# Nanobody substitutions against a killer cell lectin-like receptor

The target was killer cell lectin-like receptor subfamily B member 1B allele A isoform X1, from *Erpetoichthys calabaricus*.

Target sequence: MAIKVYEGDHTQQTESIADKSNKCCPDLWVKRRKNCYYFSVNKTTWERSNWQCGSHGSQLAAAEDEEELDFLIDYCRSYLIFWIGLKRNPKEGWSWINEQLFNLSWKTQVKEDGGDCALVRKQSVQSKTCSTGFHWICKKPLEHYNPSNTTGVCRVLGSDGSG

Starting nanobody: QVQLQESGGGLVQPGGSLRLSCSASGSLSNLFRIGWYRQALGKQRELVANIDLLGIKTYIDSVKGRFTISRDNAKNMVYLQMNSLKPEDTAVYFCNAILVVGREYGDLGRYWGQGTQVTVSS

Computed backbone of the complex, before any changes:
């Protein structure tokens, strides 16, 4: 099935089931499958990064499976570094901010480099001191478009008049 | 390290089209994002369209379906095709590149062109 592309495929979206057109990502957030991701250009500490995500109704990205973690790592290429929603509890080890434990059967594991917060970078997940400034990734589910919401946070798929 | 130069601005009637070009001198191998911003008189500069390092394109809502960003890596060029132009699209349009300049912490450098004027006059 073709994924919606913002370039070149501007047919009227009348073939879409109406209720499906009510799920979207905010402007400038990246849509992947059922989720929206924000890759920050600013840097801050792990805690403040999560607070920033919260101000947009989201959290630091917690990967639900290996393919999602691979996506976050792949976004880094050779050069980018992002905080993710993974933090070490001294008694329980690494856990996601959605309270699931990090899956120790996954191929990619946290590489120790100090600290109790985790980030993604070139082909790895690494620990770092939580007070260090890095970019961050926010994640939230696709949003339902509220007809009474005029803020423009979310756009209905099949955009009006895109001819 | 990178210098950006825009071209293709001008005066156009409502409903018309323009194609902006951004030429980059220097390497874009460490690119985080490249895109177009605009600034109308008396307003703050706003992002219009962006291509990230995976080639994912994003647009602000007011230009979706009308503007198309594209990139020619071989020529170090980025384009903004602007169709169905409206008076509210009148602004100075700036090319902006964000590159990774420091490896340990992923430090970013922001580079701007000088801008090109787009005027949509009824």
């Amino acid at each position: 099935m073709a994924i919606k592309v913002y370039e070149g495929d501007h047919t009227q979206q009348t073939e879409s089931i109406a209720d499906k057109s009510n799920k979207c990502c905010p402007d400038l957030w990246v849509k992947r499958r059922k989720n929206c991701y924000y890759f920050s250009v600013n840097k801050t500490t792990w805690e403040r990064s999560n607070w920033q995500c919260g101000s947009h109704g989201s959290q630091l990205a917690a990967a639900e499976d290996e393919e999602e973690l691979d996506f976050l790592i792949d976004y880094c290429r050779s050069y980018l570094i992002f905080w993710i929603g993974l933090k070490r509890n001294p008694k329980e080890g690494w856990s996601w901010i959605n309270e699931q434990l990090f899956n120790l059967s996954w191929k990619t594991q946290v590489k120790e480099d100090g600290g109790d917060c985790a980030l993604v970078r070139k082909q790895s997940v690494q620990s770092k001191t939580c007070s260090t400034g890095f970019h961050w990734i926010c994640k939230k589910p696709l949003e339902h478009y509220n007809p009474s919401n005029t803020t423009g946070v979310c756009r209905v798929l099949g955009s009006d008049g895109s001819g | 390290q990178v210098q950006l130069q825009e071209s293709g601005g001008g005066l156009v009637q409502p409903g018309g089209s323009l194609r902006l070009s951004c030429s980059a001198s220097g390497s874009l191998s460490n690119l985080f994002r490249i895109g177009w911003y605009r600034q109308a008189l008396g307003k703050q500069r706003e992002l219009v369209a962006n291509i990230d390092l995976l080639g994912i394109k994003t647009y602000i809502d007011s230009v979706k379906g009308r503007f198309t960003i594209s990139r020619d890596n071989a020529k170090n060029m980025v384009y903004l095709q602007m169709n169905s132009l409206k008076p509210e699209d009148t602004a100075v349009y700036f090319c902006n590149a964000i590159l990774v300049v420091g490896r340990e912490y992923g430090d970013l450098g922001r580079y701007w062109g000088q801008g090109t004027q787009v005027t949509v006059s009824s």

All structures and binding effects here, however plausible, were computed rather than measured.

## The CDR2 loop

Trial 1 was Asp52Phe in the binder's CDR2 (numbering runs sequentially along each chain). The aspartate had rested against the target's Tyr75 and hydrogen-bonded to it. Predicted affinity increased greatly, and the variant became the parent sequence. In a shifted pose, Phe52 packed against target Leu28 and Val30, while binder Arg33 left target Phe39 and Val41 for Leu28. An aromatic ring probably covered these aliphatic side chains better than a carboxylate, which is costly to remove from water.

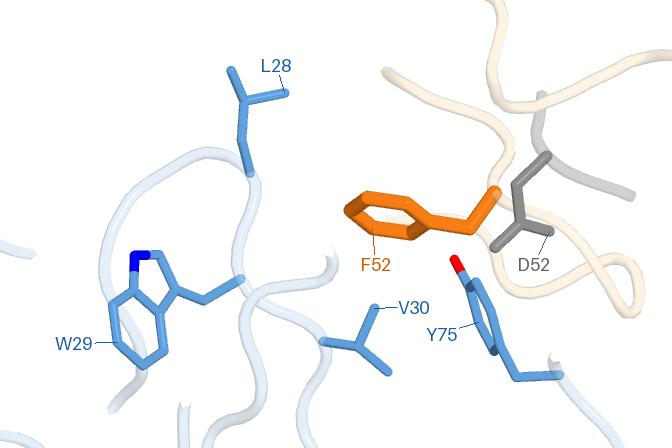
Asp52Phe near target Leu28, Trp29, Val30 and Tyr75, with the old side chain gray, the new one orange and target residues blue. These views use one predicted model apiece and draw its polar contacts as dashes; a bond that most other predictions lack is treated as absent in the text.

Trial 2 made Lys57Ile, at a CDR2 position without steady target contact. It scored above the parent sequence and was carried forward. The isoleucine made no lasting contact either, although binder Leu54 now reached target Phe71. The benefit may have been indirect, perhaps from removing the lysine's charge or length.

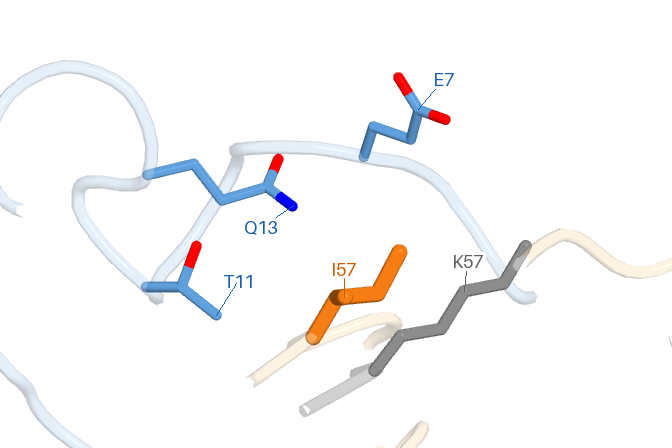
Lys57Ile, with target Glu7, Thr11 and Gln13.

## Across the three loops

Trial 3, Arg110Tyr, replaced a CDR3 arginine that lay against target Val41 and hydrogen-bonded to Asn42. Predicted affinity hardly changed, so the arginine stayed. The tyrosine only grazed Val41, and the shifted pose cost CDR3 backbone hydrogen bonds to target Lys43 and Tyr79. Binder Asn30, Leu31 and Val100 gained contacts with Tyr79, which may have offset the losses.

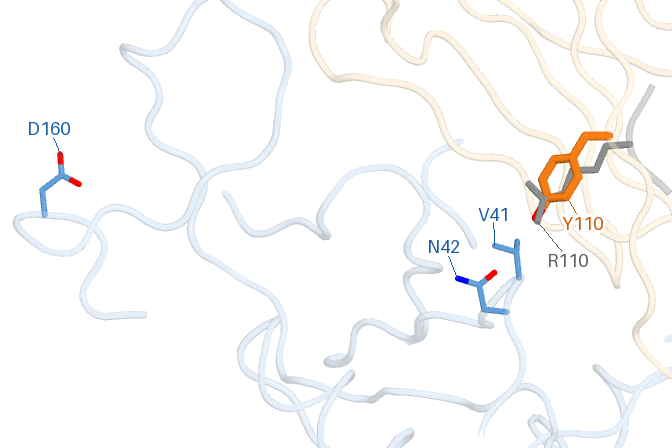
Arg110Tyr, with target Val41, Asn42 and Asp160.

In trial 4, Ser29Asn changed a CDR1 residue that had no regular partner on the target. The variant scored about level with the parent sequence and was set aside. Asn29 found no partner either, and binder Arg110 lost its packing against target Val41. One small polar side chain apparently served as well as another here.

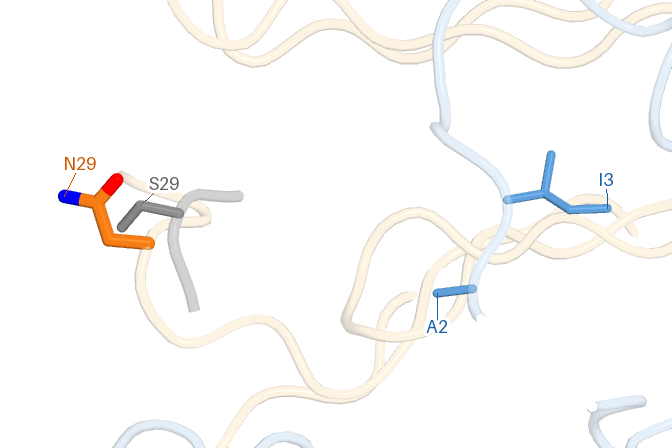
Ser29Asn, with target Ala2 and Ile3.

Trial 5 introduced Gly55Leu in CDR2, where the glycine had not consistently touched the target. The substitution was predicted to impair binding severely and was dropped. The pose moved, with Leu55 meeting Ile3, Lys4 and Tyr6 near the target's N-terminus and binder Ile98 meeting target Val41. Glycine allows tight spacing and unusual backbone angles, and losing either may have outweighed the added contacts.

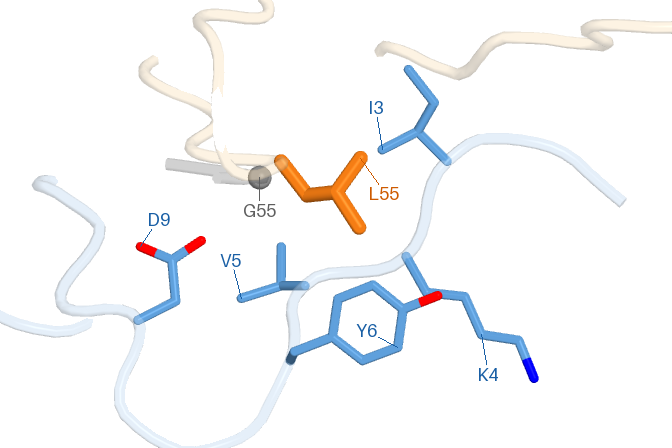
Gly55Leu, with target Ile3, Lys4, Val5, Tyr6 and Asp9.

Trial 6 was Gly106Ser in CDR3. This glycine's backbone had hydrogen-bonded to target His135 and to the backbone of Tyr79. Predicted binding was essentially unchanged, and the glycine was retained. In an adjusted pose, Ser106 packed against Tyr79 and Leu80, bonded to the Tyr79 backbone, and took over the backbone hydrogen bond to target Lys43 from binder Tyr105. With the His135 bond gone, this looked like an even exchange.

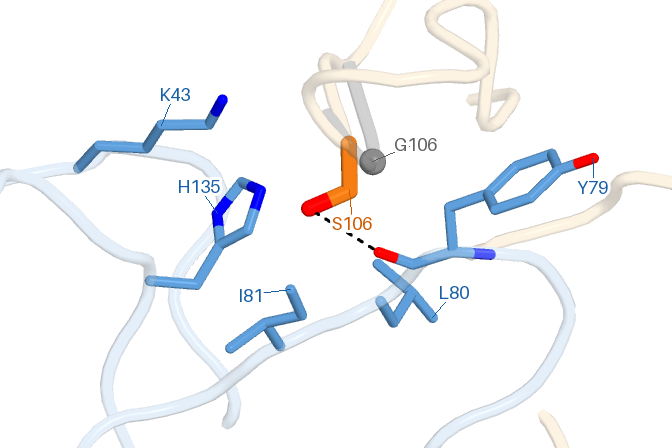
Gly106Ser, with target Lys43, Tyr79, Leu80, Ile81 and His135.

## Around target Val30 and Tyr75

Trial 7 combined Ile56Leu in CDR2 with Leu108Val in CDR3. Ile56 had touched target Val30, and Leu108 had touched Val41 and His135. The pair scored far below the parent sequence, and neither was kept. The variant could not be placed reliably on the target. Both substitutions preserved hydrophobicity, so branching or reach probably mattered at one or both sites, but their effects could not be separated.

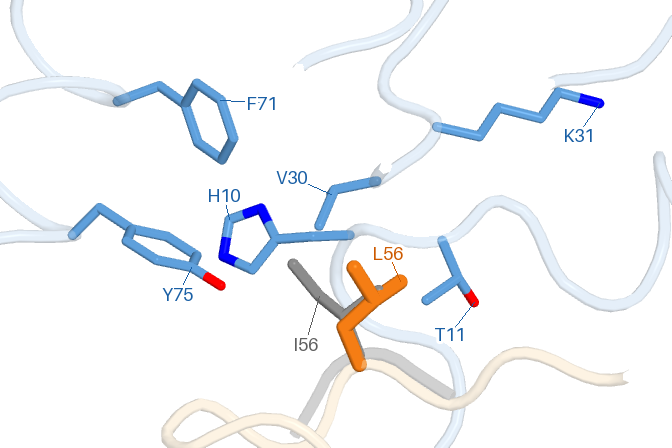
Ile56Leu laid onto the earlier design's pose, with target residues including Val30, Phe71 and Tyr75.

Trial 8, Leu54Phe, enlarged a CDR2 side chain that sat against target Phe71, Tyr75 and Arg77. Predicted affinity decreased sharply, and the leucine remained. The pose shifted, leaving the ring against Asp74, Tyr75 and Arg77 but out of contact with Phe71. A broad, rigid ring may have been unable to settle where leucine fitted, trading a nonpolar neighbor for an acidic one.

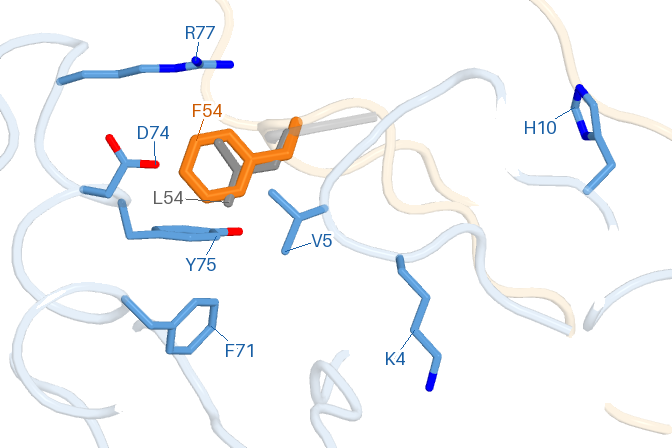
Leu54Phe, with target residues including Phe71, Asp74, Tyr75 and Arg77.

Trial 9 made Leu53Ile at the adjacent binder position, where leucine had packed against target Tyr75. There was no appreciable change in predicted affinity, and the parent sequence stood. Isoleucine kept the Tyr75 contact and added Arg77 as the pose moved. The site seemed to tolerate different branching in a nonpolar side chain of the same size.

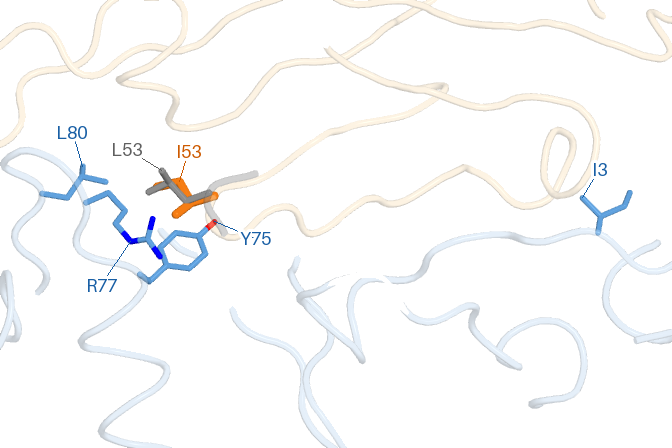
Leu53Ile, with target Ile3, Tyr75, Arg77 and Leu80.

## The CDR1 loop

In trial 10, Leu31Trp replaced a binder leucine with no persistent target contact. It scored about the same as the parent sequence and was not adopted. The tryptophan merely brushed target Arg77, which also formed a hydrogen bond with the backbone of binder Ser29 in the altered pose. Presumably too little of the large ring met the target to make a difference.

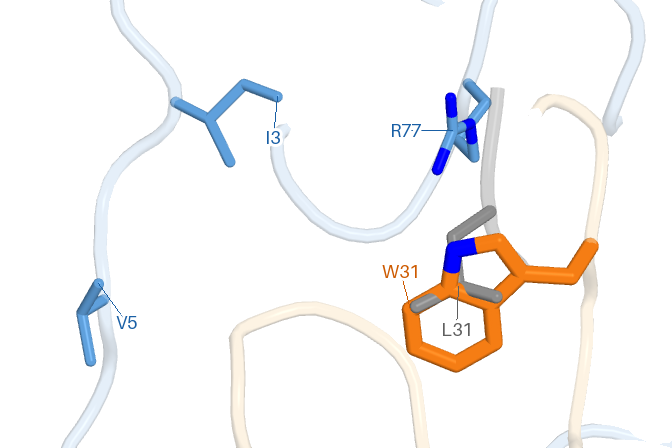
Leu31Trp, with target Ile3, Val5 and Arg77.

Trial 11, Phe32Tyr, added a hydroxyl to a binder ring nestled among target Phe39, Val41, Leu80 and Phe82. A large decrease in predicted affinity followed, so the phenylalanine was kept. Tyr32 hydrogen-bonded to the backbones of Phe39 and Ser40 and still touched Val41 and Leu80, but no longer packed against either phenylalanine. The pose shifted, and binder Leu54 lost target Phe71. Accommodating the hydroxyl probably displaced the ring from a hydrophobic site, at a cost the new hydrogen bonds did not repay.

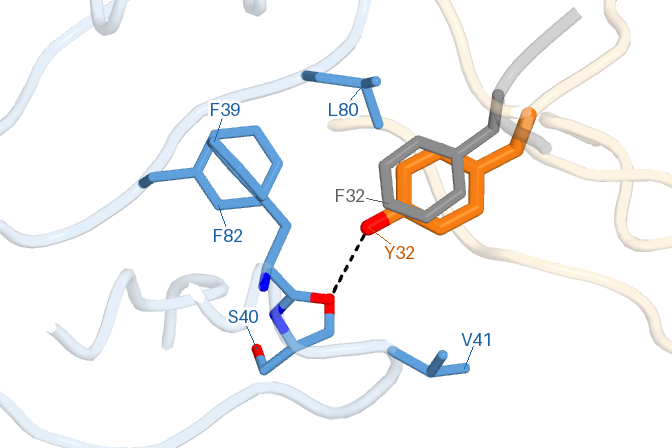
Phe32Tyr, with target Phe39, Ser40, Val41, Leu80 and Phe82.

## CDR2 and its neighboring loops

Trial 12 was Gly55Val, at the CDR2 glycine that lacked steady target contact. It scored far below the parent sequence and was discarded. No dependable pose emerged, so contacts could not explain the result. Since leucine had also been strongly disfavored, the loop probably needed glycine's flexibility or small size, although only these two hydrophobic replacements were tried.

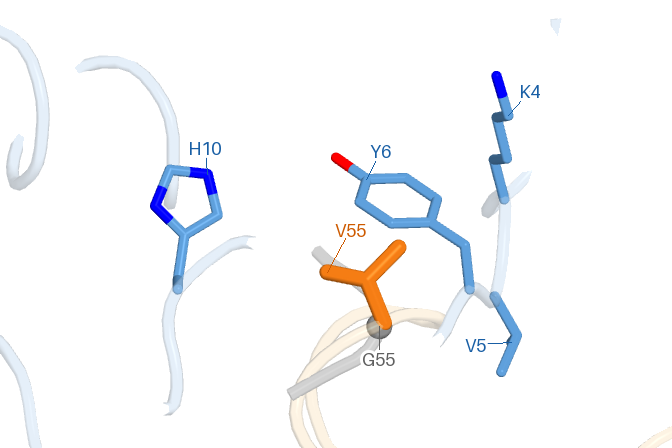
Gly55Val laid onto the earlier design's pose, with target Lys4, Val5, Tyr6 and His10.

Trial 13 paired Ile51Leu with Leu53Lys in CDR2. Ile51 had no stable target contact, while Leu53 leaned on target Tyr75. Together they were predicted to impair binding greatly, and both were dropped. Leu51 still lacked a partner, Lys53 still touched Tyr75, and binder Ile98 gained target Val41, so the contacts did not account for the loss. A positive charge near target Arg77 may have been unfavorable, or Leu51 may have disturbed the loop's support.

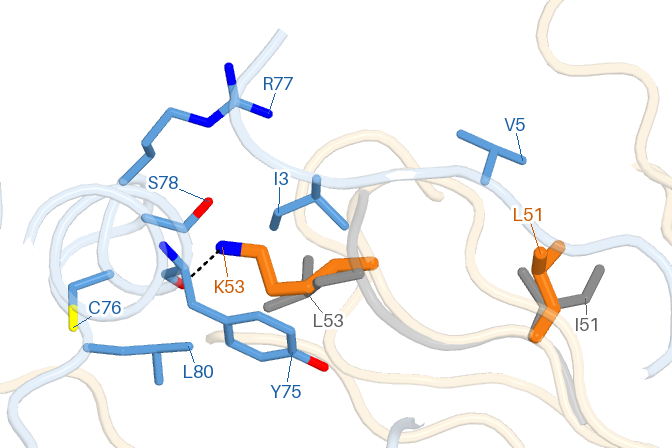
Leu53Lys and Ile51Leu, with target residues including Tyr75, Arg77, Ser78 and Leu80.

Trial 14 brought together Ser29Arg in CDR1 and Ile57Asn in CDR2, neither old residue having steadily engaged the target. Predicted affinity stayed about level, and the parent sequence was unchanged. The new residues formed no lasting contacts either. Unless the two effects cancelled, position 57 did not require a hydrophobic residue, which suggested that the gain in trial 2 came from losing the lysine.

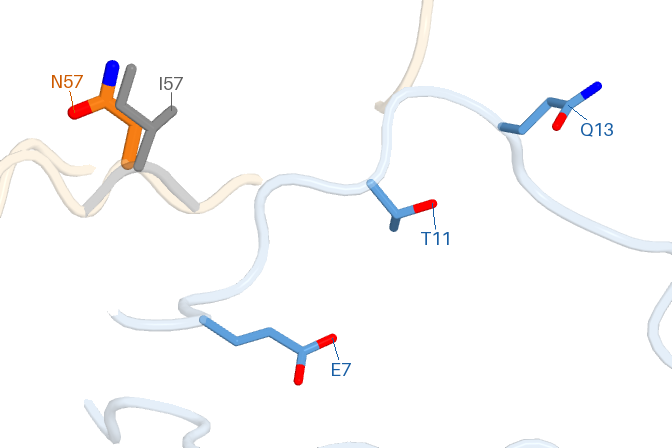
Ile57Asn, with target Glu7, Thr11 and Gln13.

In trial 15, Leu53Phe put an aromatic ring in place of the binder leucine touching target Tyr75. Predicted affinity decreased steeply, and the substitution was not kept. The model gave no trustworthy placement for this variant. As isoleucine had been tolerated, the ring may simply have been too bulky for the space beside Tyr75.

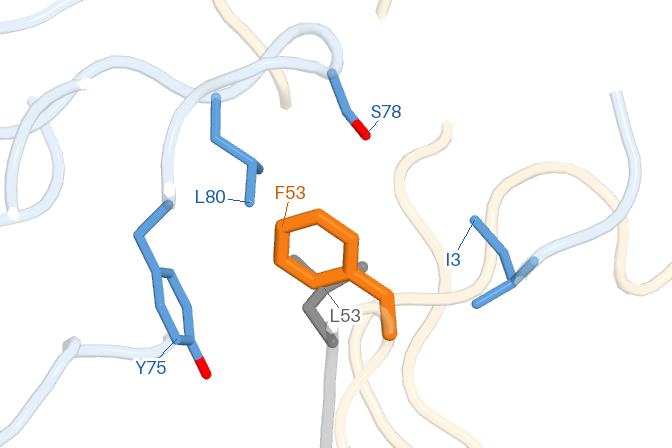
Leu53Phe, with target Ile3, Tyr75, Ser78 and Leu80.

Trial 16 combined Leu53Pro in CDR2 with Tyr105Thr in CDR3. Leu53 had contacted target Tyr75, and the Tyr105 backbone had hydrogen-bonded to target Lys43. The pair was predicted to improve binding, and both entered the parent sequence. Pro53 packed against Tyr75 and Arg77, while Thr105 preserved the Lys43 bond. In the shifted pose, binder Ile56 reached Tyr75, and target Tyr79 exchanged its hydrogen bond with binder Gly106 for one with the Leu31 backbone and packing from Asn30. A compact, backbone-restricting proline may have helped seat CDR2, but this trial alone could not assign credit.

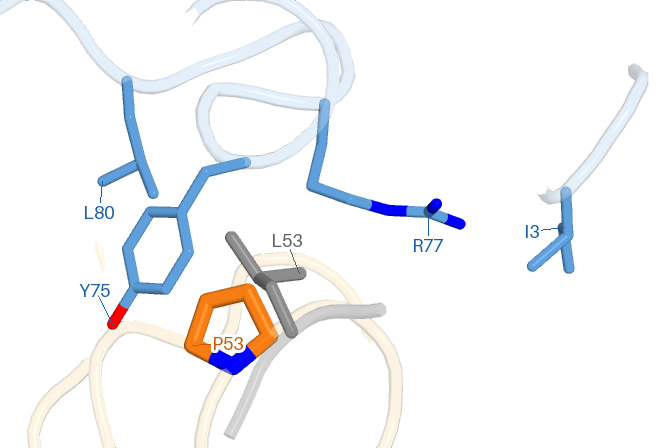
Leu53Pro, with target Ile3, Tyr75, Arg77 and Leu80.

Trial 17, Pro53Leu, replaced the proline lying against target Tyr75 and Arg77 while leaving binder Thr105 in place. It scored below the parent sequence, so the proline stayed. Leucine touched the same target residues, but the pose moved and binder Ile56 lost Tyr75. This comparison isolated a benefit from proline, probably through loop shape and the positioning of Ile56. The contribution of Thr105 remained unresolved.

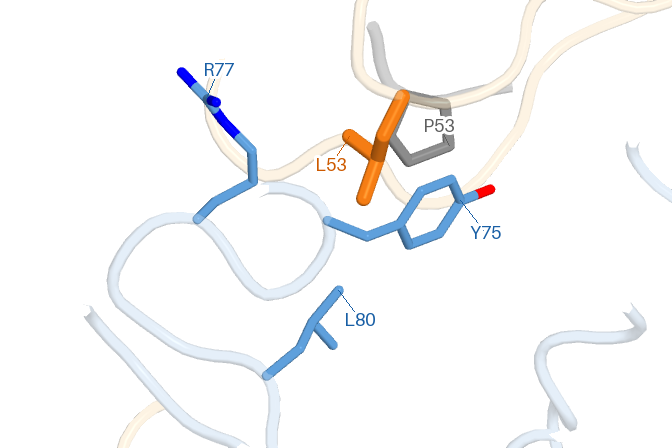
Pro53Leu, with target Tyr75, Arg77 and Leu80.

## The whole interface

The best design came from trial 16 and carried Asp52Phe, Leu53Pro, Lys57Ile and Tyr105Thr. It scored far above the starting nanobody, and its interface was predicted with confidence.

Final nanobody: QVQLQESGGGLVQPGGSLRLSCSASGSLSNLFRIGWYRQALGKQRELVANIFPLGIITYIDSVKGRFTISRDNAKNMVYLQMNSLKPEDTAVYFCNAILVVGRETGDLGRYWGQGTQVTVSS

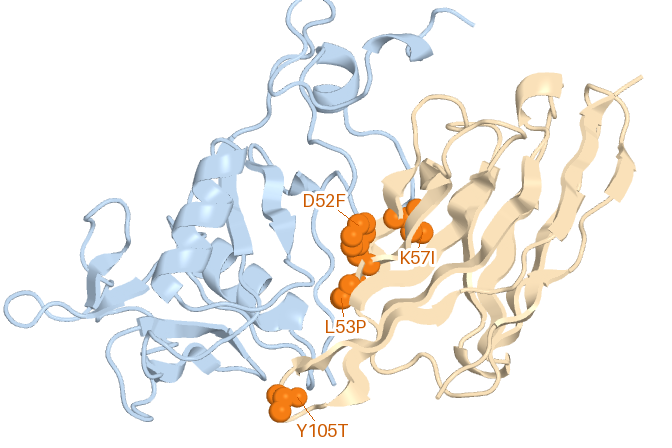
The final complex, with the target pale blue, the binder pale orange and the side chains that differ from the start as orange spheres.

The predictions favored a closely fitted, hydrophobic CDR2: an aromatic Phe52 over target Leu28 and Val30, a compact Pro53 against Tyr75 and Arg77, and aliphatic Leu54 and Ile56 against Phe71 and Tyr75, with glycine between them. In CDR1, they favored the nonpolar ring of Phe32 among target Phe39, Val41, Leu80 and Phe82.

In the preferred model, CDR3 added packing from Leu108 against target Val41 and His135, along with backbone hydrogen bonds to Lys43 and His135. Salt bridges joined binder Asp107, Asp61 and Lys64 to target Lys43, Arg155 and Glu15, respectively, though no trial tested them. Binder positions 29, 31, 106 and 110 tolerated the replacements tried, and position 57 appeared to suit an uncharged residue.

The predictions argued against phenylalanine at binder positions 53 and 54, leucine or valine at 55, and tyrosine at 32, as well as the pairs Ile56Leu with Leu108Val and Ile51Leu with Leu53Lys. Overall, they favored matching the shape of the target's nonpolar patches over adding bulk or hydrogen bonds.